Designing a minibinder against PrrA

The target is the transcriptional regulatory protein PrrA from Beijerinckia sp. L45, possibly a single domain of it. The site mixes oily side chains, charged groups and exposed loop backbone. How can a small helical protein cover the greasy parts without stranding polar groups away from water? Every structure here is modelled, and computation alone decides whether a swap helps, harms or leaves binding unchanged.

Target sequence: MELIARIEALLRRPAESRETTLRVGPLELDLIGRTVKRGDRVIDLLPREFRLLEYMMQRSDQVLTRAMLLEEVWNYKFVPATNPVDVHMGRLRHKVDGPDDVPMIHNVRGAGFILRAGP

Starting binder, 67 residues: QEEEEEQEEEVFEQIMMKIAKLKKQYIQFMRIIRKYKLTKGQKKLIFKQFKDAVAEFFEDILELLGQ

Here is the predicted structure of the unmutated complex.
């Protein structure tokens, strides 16, 4: 969602709106306020981490390749040497899947990554 | 050698696109600030949105430059 549209939505709406919230199991993401929680735990994400989670939640239960993530989250049409997908995925997974949580973000060997509510 | 030059061209193009996007976002943001009479709470929410866009821009630039 573009910045201007988010701001205009914030100016028109009550504090809460279910139409602008993504939910996958215990994970809730507010597209307008750009906030994330898992159950009662607020998750503080950096901007890129938020966009990565947003994309994955919109496509839950879908295997997402590194190429897809580079294009849709980074808007790159090339493969950079820095490997930003793996770096950011590691940071995101650490924040979303705590030590007592059932893992939601999984590496699919040879294919990419997937977000799902359960195993 | 040709692959290196092509990759450098792609990096440069991506940087220019990110700059153009941020400039557009700034213009739109300033238009809203001037258009509406905003409460203190609304200003905080809106400034947070733009602050996040600026942070994303710098993260993009650093990644594109291999940082």
């Amino acid at each position: 969602m573009e910045l201007i549209a988010r701001i205009e939505a914030l100016l028109r709406r009550p504090a809460e709106s279910r139409e602008t919230t993504l939910r996958v199991g215990p994970l809730e993401l507010d597209l307008i306020g750009r906030t994330v929680k898992r159950g009662d735990r607020v998750i503080d994400l950096l901007p890129r981490e938020f966009r990565l989670l947003e994309y994955m939640m919109q496509r839950s239960d879908q295997v997402l390749t590194r190429a897809m993530l580079l294009e849709e989250v980074w808007n790159y049409k090339f493969v950079p040497a820095t490997n930003p997908v793996d770096v950011h995925m590691g940071r995101l997974r650490h924040k979303v899947d705590g030590p007592d949580d059932v893992p939601m973000i999984h590496n699919v060997r040879g294919a990419g990554f997937i977000l799902r509510a359960g195993p | 050698q040709e692959e290196e030059e092509e990759q450098e061209e792609e990096v440069f193009e991506q940087i220019m696109m990110k700059i153009a996007k941020l400039k557009k976002q700034y213009i739109q943001f300033m238009r809203i600030i001037r258009k509406y009479k905003l409460t203190k709470g609304q200003k905080k929410l809106i400034f947070k949105q733009f602050k996040d866009a600026v942070a994303e821009f710098f993260e993009d630039i650093l990644e594109l430059l291999g940082q």

The starting binder has no reliable placement on the target. Each candidate modifies, and is compared with, the best design so far.

What does Q49I do in the binder's second helix, where Gln49 has no dependable contacts yet? Prediction: Binding is essentially unchanged. The binder still lacks a reliable placement, and the starting design stays.

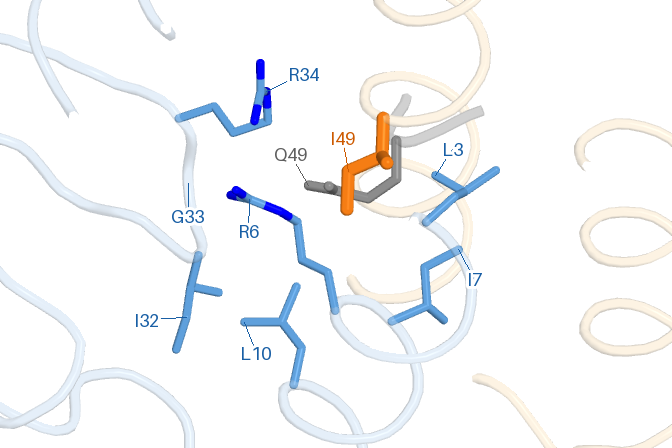
Q49I with target Leu3, Ile7 and Ile32; in close-ups the old side chain is gray, the new one orange and target residues blue. Here and below, any dashes link polar atoms that lie close in one sampled model; only those that persist from model to model count as bonds in the text.

How about E2S+K18A+I32L, at first-helix positions also without established partners? Prediction: No appreciable difference is expected. There is still no trustworthy complex to interpret, and the swaps are dropped.

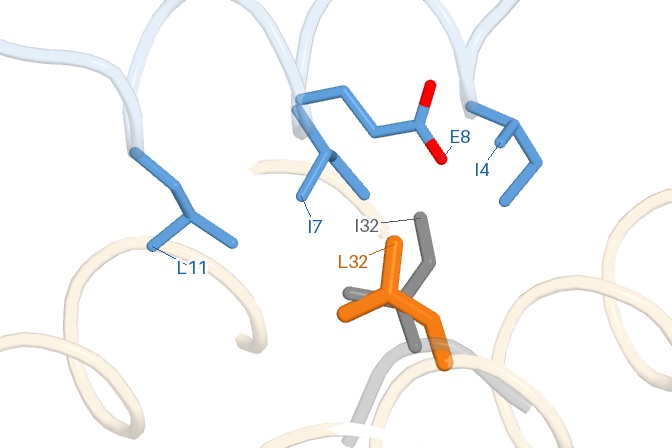
I32L with target Ile4, Ile7, Glu8 and Leu11.

What follows from Q7Y, replacing a first-helix glutamine with no known contacts? Prediction: This swap is predicted to improve binding and is kept. The binder now docks convincingly, with Tyr7 against target Phe78 and Pro80 and hydrogen-bonded to the backbone of Ala81. A ring with a polar tip probably suits this loop's mix of greasy faces and exposed backbone.

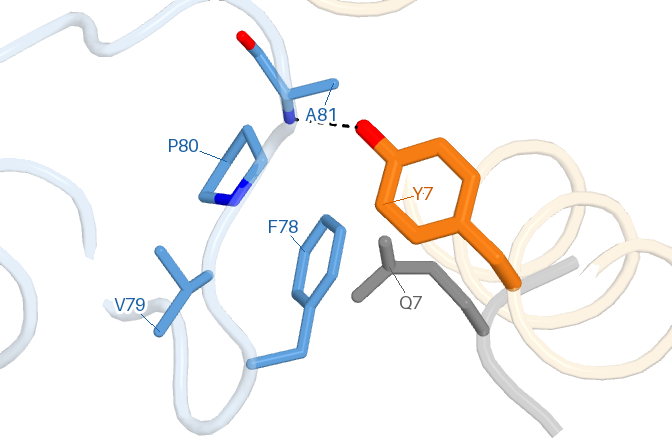
Q7Y with target Phe78, Pro80 and Ala81.

Binder Glu10 touches target Phe78, and Gln14 touches Tyr76 and Phe78. What does E10F+Q14E do? Prediction: The pair is predicted to impair binding, and the docking becomes uncertain. Added bulk or a new charge beside the rings could be responsible, but the two cannot be separated.

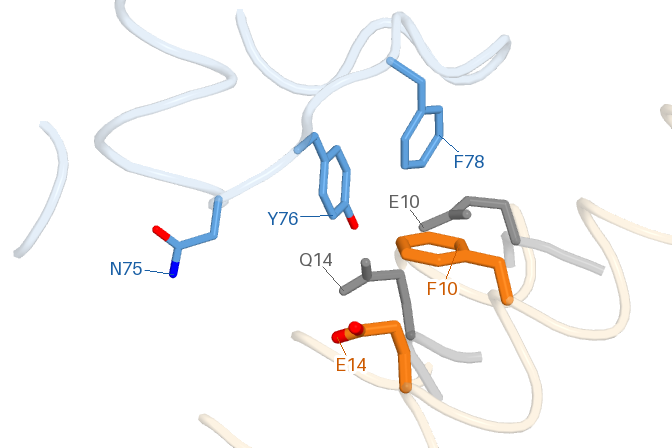
E10F+Q14E with target Asn75, Tyr76 and Phe78.

Binder Asp60, in the second helix, forms a salt bridge with target Arg48. What happens with D60N? Prediction: Binding holds about level, and Asp60 stays. Asn60 hydrogen-bonds to Arg48 while binder Glu63 takes up a salt bridge with it, which may compensate.

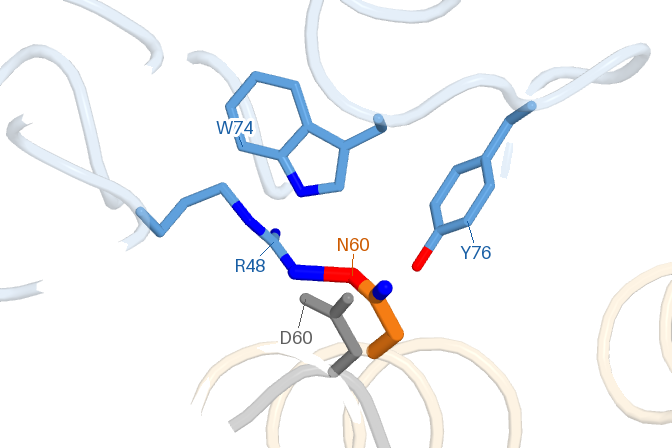
D60N with target Arg48, Trp74 and Tyr76.

Binder Leu64 rests on target Tyr76 and Phe78. How does its isomer fare in L64I? Prediction: Binding is expected to suffer, and no reliable complex emerges. Isoleucine branches closer to the backbone and may fit these rings less well.

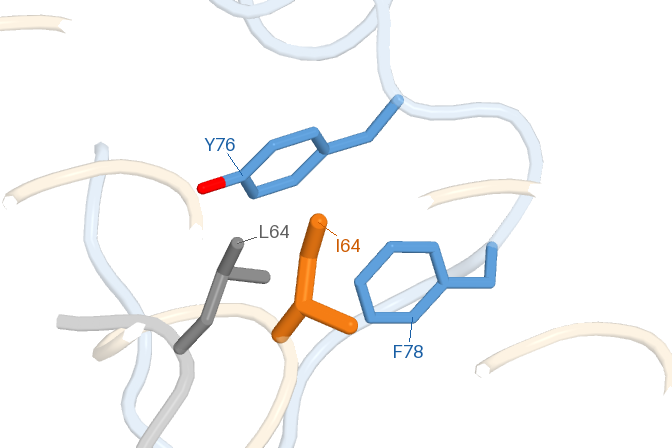
L64I with target Tyr76 and Phe78.

Binder Lys18 lies near the like charge of target Arg48, while Glu59 hydrogen-bonds to His88 and pairs with Arg91. What comes of K18F+E59S? Prediction: Binding is roughly preserved, and neither swap is kept. Phe18 lies against target Tyr76, whereas Ser59 has no lasting partner. Relieved repulsion and new packing may offset the lost polar contacts.

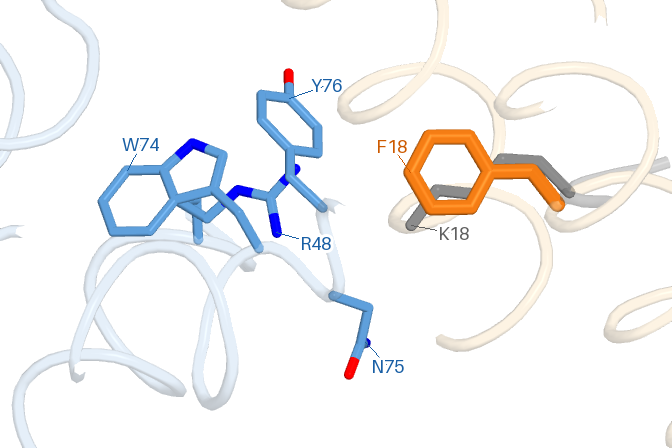
K18F with target Arg48, Trp74 and Tyr76.

Binder Val11 leans on target Phe78. What is the effect of V11A? Prediction: The swap is predicted to impair binding, leaving the placement in doubt. A lone methyl group probably covers too little of the ring.

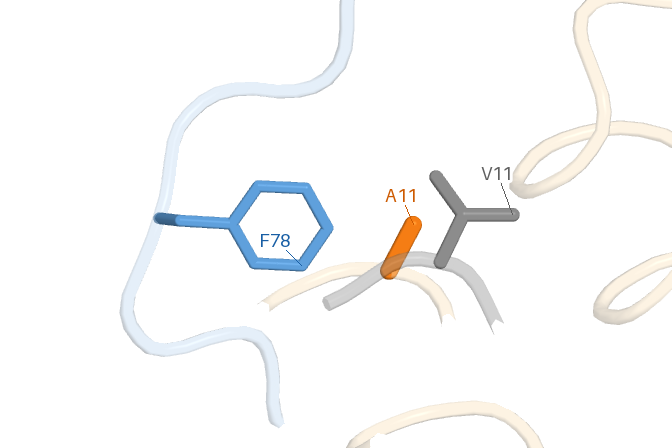
V11A with target Phe78.

Binder Gln49 now touches target Arg6, Ile7 and Leu10, with hydrogen bonds to Arg6 and the Ile32 backbone. What does Q49L bring? Prediction: An improvement in binding is expected, so Leu49 is carried forward. It lies against target Arg34, perhaps using that side chain's hydrocarbon stem. The contacts hardly explain the gain, since hydrogen bonds disappear and binder Lys48 approaches Arg34's like charge.

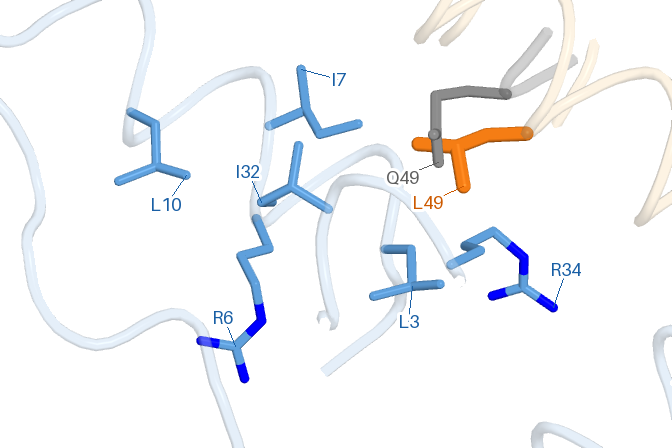
Q49L with target Arg6, Ile7, Ile32 and Arg34.

With Leu49 in place, binder Asp60 still pairs with target Arg48. How does D60N fare here? Prediction: This time it is predicted to impair binding severely. Asn60 again hydrogen-bonds to Arg48, but binder Glu63 gains no replacement salt bridge. That may explain the contrast, and suggests that a swap's cost depends on its surroundings.

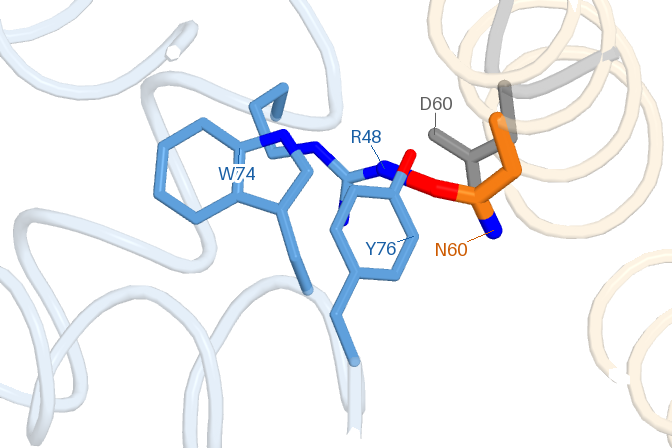
D60N with target Arg48, Trp74 and Tyr76.

Binder Glu56 touches target Pro47 and Arg48 and pairs with Arg51; Glu63 touches Pro84 and bonds to Thr82 through its own backbone. What does E56I+E63H do? Prediction: The pair is predicted to improve binding greatly and joins the best design so far. Ile56 keeps the packing on Pro47 and Arg48. His63 nestles against target Tyr76, Pro80 and Pro84, hydrogen-bonding to Tyr76 and Thr82. Both may suit these partly oily surfaces better than acids do, though their shares are unknown.

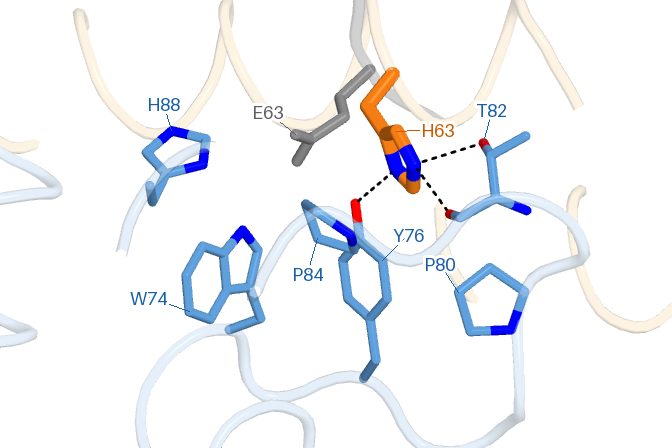
E63H with target Tyr76, Pro80, Thr82 and Pro84.

Binder Ala55 only grazes target Pro47. What changes with A55T? Prediction: Binding stays much the same, so alanine remains. Thr55 makes fuller contact with the proline, apparently to little benefit.

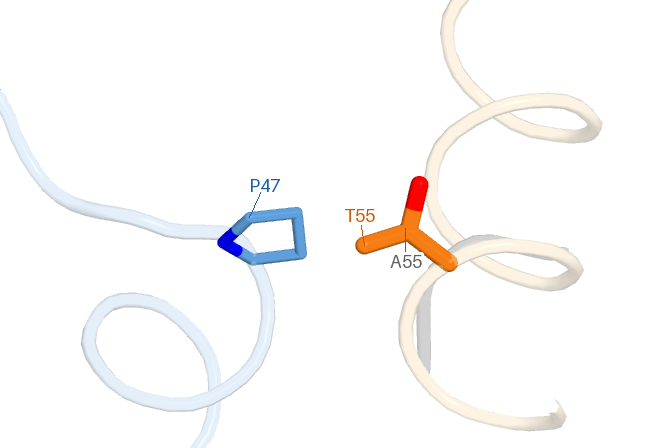
A55T with target Pro47.

Binder Gln14 now hydrogen-bonds to the backbone of target Asn75 and Lys77 and touches Tyr76 and Phe78. What about Q14N? Prediction: The effect on binding is negligible, and Gln14 stays. Asn14 retains the bond to Lys77 and the contact with Phe78, so a shorter neutral amide seems sufficient.

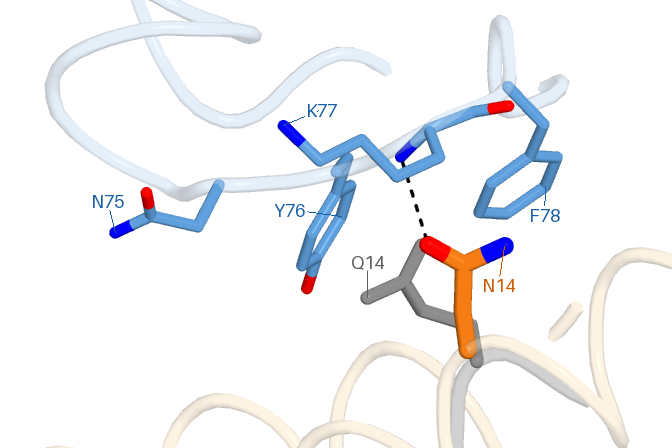
Q14N with target Asn75, Tyr76, Lys77 and Phe78.

Binder Lys18 touches target Tyr76 and bonds to the Trp74 backbone, near Arg48. Binder Leu49 contacts target Leu3, Ile7 and Arg34, while Asp52 pairs with Arg34 and touches Pro47. What follows from K18Q+L49Q+D52A? Prediction: Together they are predicted to improve binding, and all are kept. Gln18 merely brushes the target, the restored Gln49 bonds to the backbone of target Leu31 and Ile32, and Ala52 fits against Arg34 and Pro47. Less repulsion or better backbone pairing could contribute, but no swap is isolated.

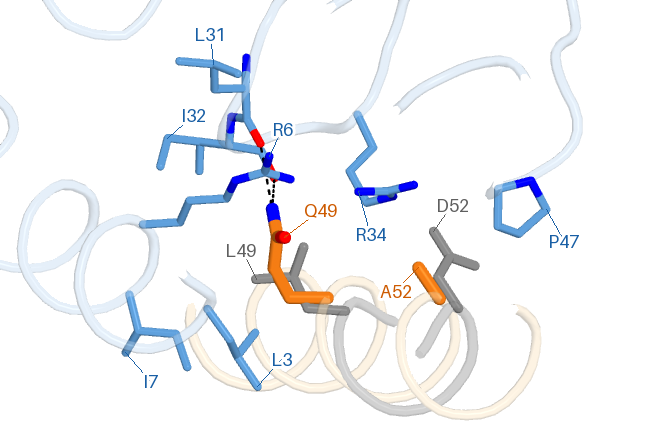
L49Q+D52A with target Leu31, Ile32, Arg34 and Pro47.

Binder Glu59 now forms a salt bridge with target Arg48 and a hydrogen bond with His88. What does E59L do? Prediction: A steep fall in binding is expected. Leu59 finds no lasting partner. Serine was tolerated here earlier, alongside K18F, so the acid may matter more now that it pairs with Arg48.

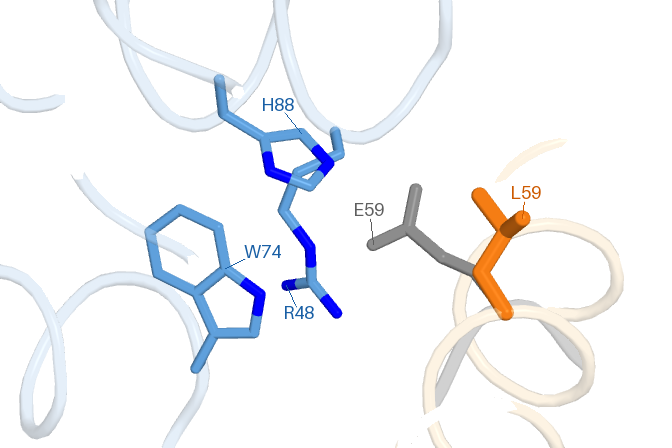
E59L with target Arg48, Trp74 and His88.

Binder Leu45 rests on target Ile32, and Glu59 holds Arg48 and His88. How does L45W+E59Q fare? Prediction: The combination is predicted to impair binding. Trp45 reaches additional target residues, Ile7, Leu10 and Leu11, while Gln59 keeps only His88. The lost salt bridge is a plausible cause, although tryptophan's bulk may contribute.

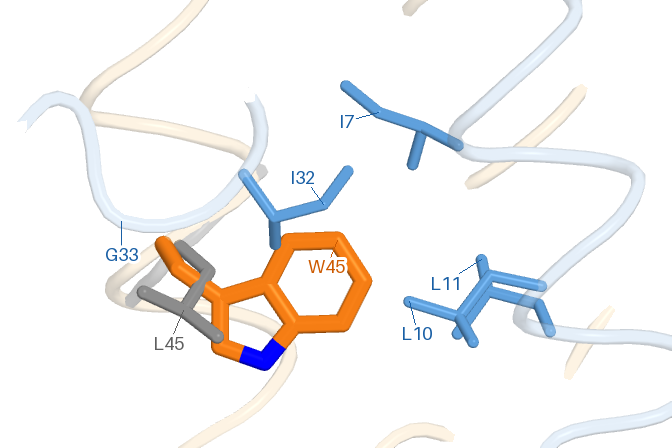
L45W with target Ile7, Leu10, Leu11 and Ile32.

Binder Lys48 touches target Arg34 and bonds to the Gly33 backbone, Phe50 has no regular target contact, and Leu64 covers Tyr76 and Phe78. What comes of K48E+F50Y+L64E? Prediction: Modelled binding drops sharply, and the docking becomes unreliable. A charge against the aromatic rings is a suspect, since even isoleucine was unfavorable at binder position 64, but the other swaps may share the blame.

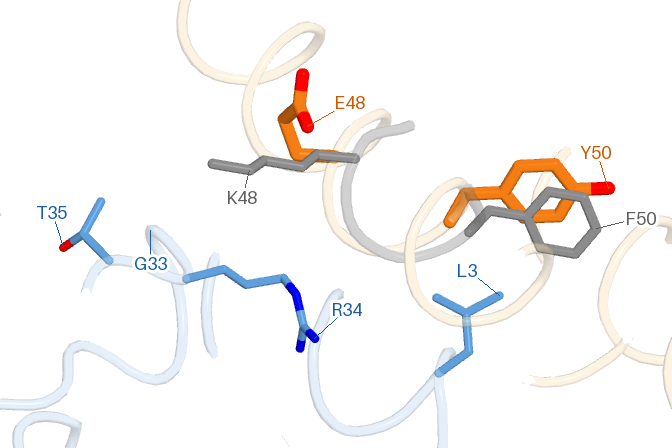
K48E+F50Y with target Leu3, Gly33 and Arg34.

Binder Gln49 touches target Leu3 and Arg34 and bonds to the Leu31 and Ile32 backbone; Glu59 still holds Arg48 and His88. What does Q49R+E59D do? Prediction: Weaker binding is expected. Arg49 retains only the Leu31 bond, while Asp59 preserves both partners. This points toward the arginine, though the shorter acid is not tested alone.

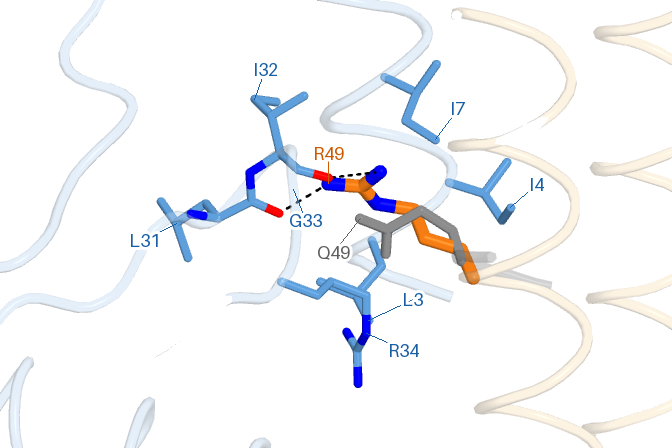
Q49R with target Leu3, Leu31, Ile32 and Arg34.

What happens when E59K reverses the charge of binder Glu59, the partner of target Arg48 and His88? Prediction: It is predicted to impair binding drastically, leaving no dependable placement. Lysine probably replaces attraction to Arg48 with repulsion.

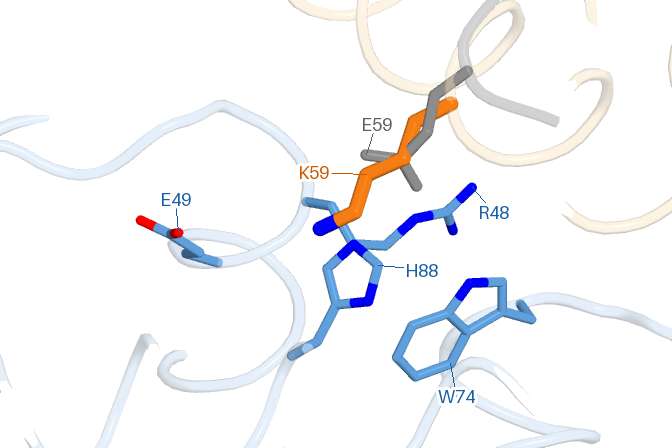
E59K, overlaid on the earlier design's pose, with target Arg48, Glu49 and His88.

The best design overall carries Q7Y+K18Q+D52A+E56I+E63H, with position 49 back at glutamine. It is predicted to bind far better than the start, through a confidently modelled interface.

Final binder: QEEEEEYEEEVFEQIMMQIAKLKKQYIQFMRIIRKYKLTKGQKKLIFKQFKAAVAIFFEDILHLLGQ

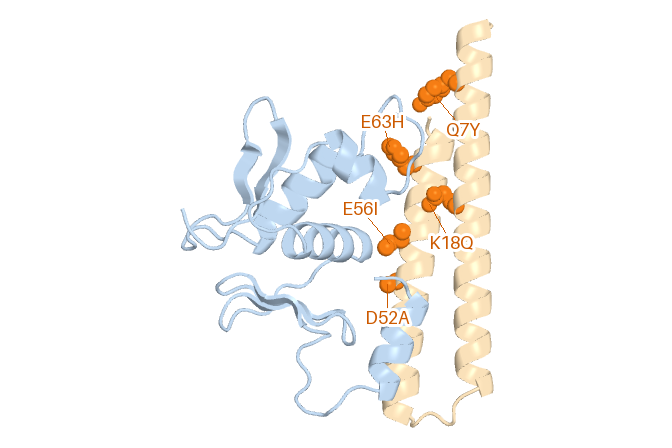
The final complex, with the target pale blue, the binder pale orange and side chains that differ from the start as orange spheres.

What does this target want? The predictions favor close packing around its Tyr76 and Phe78, supplied by binder Tyr7, Val11 and Leu64, with a neutral amide at binder position 14 meeting the loop's backbone. They favor acids at binder positions 59 and 60 facing target Arg48 and, as a pair, oily Ile56 on target Pro47 and the polar ring of His63 by target Tyr76 and Pro84.

Further along, binder Gln49 bonds to the backbone of target Leu31 and Ile32 beside a small Ala52, although leucine also served at 49. Binder Ile32, Tyr36, Leu38 and Ile46 cover the target's Ile4, Ile7 and Leu11, a largely untested patch.

The predictions argue against shrinking binder Val11, reshaping Leu64, neutralizing Asp60, or putting an oily or positive side chain at 59. Extra contact alone is not enough, and a swap tolerated in one design can be costly in another.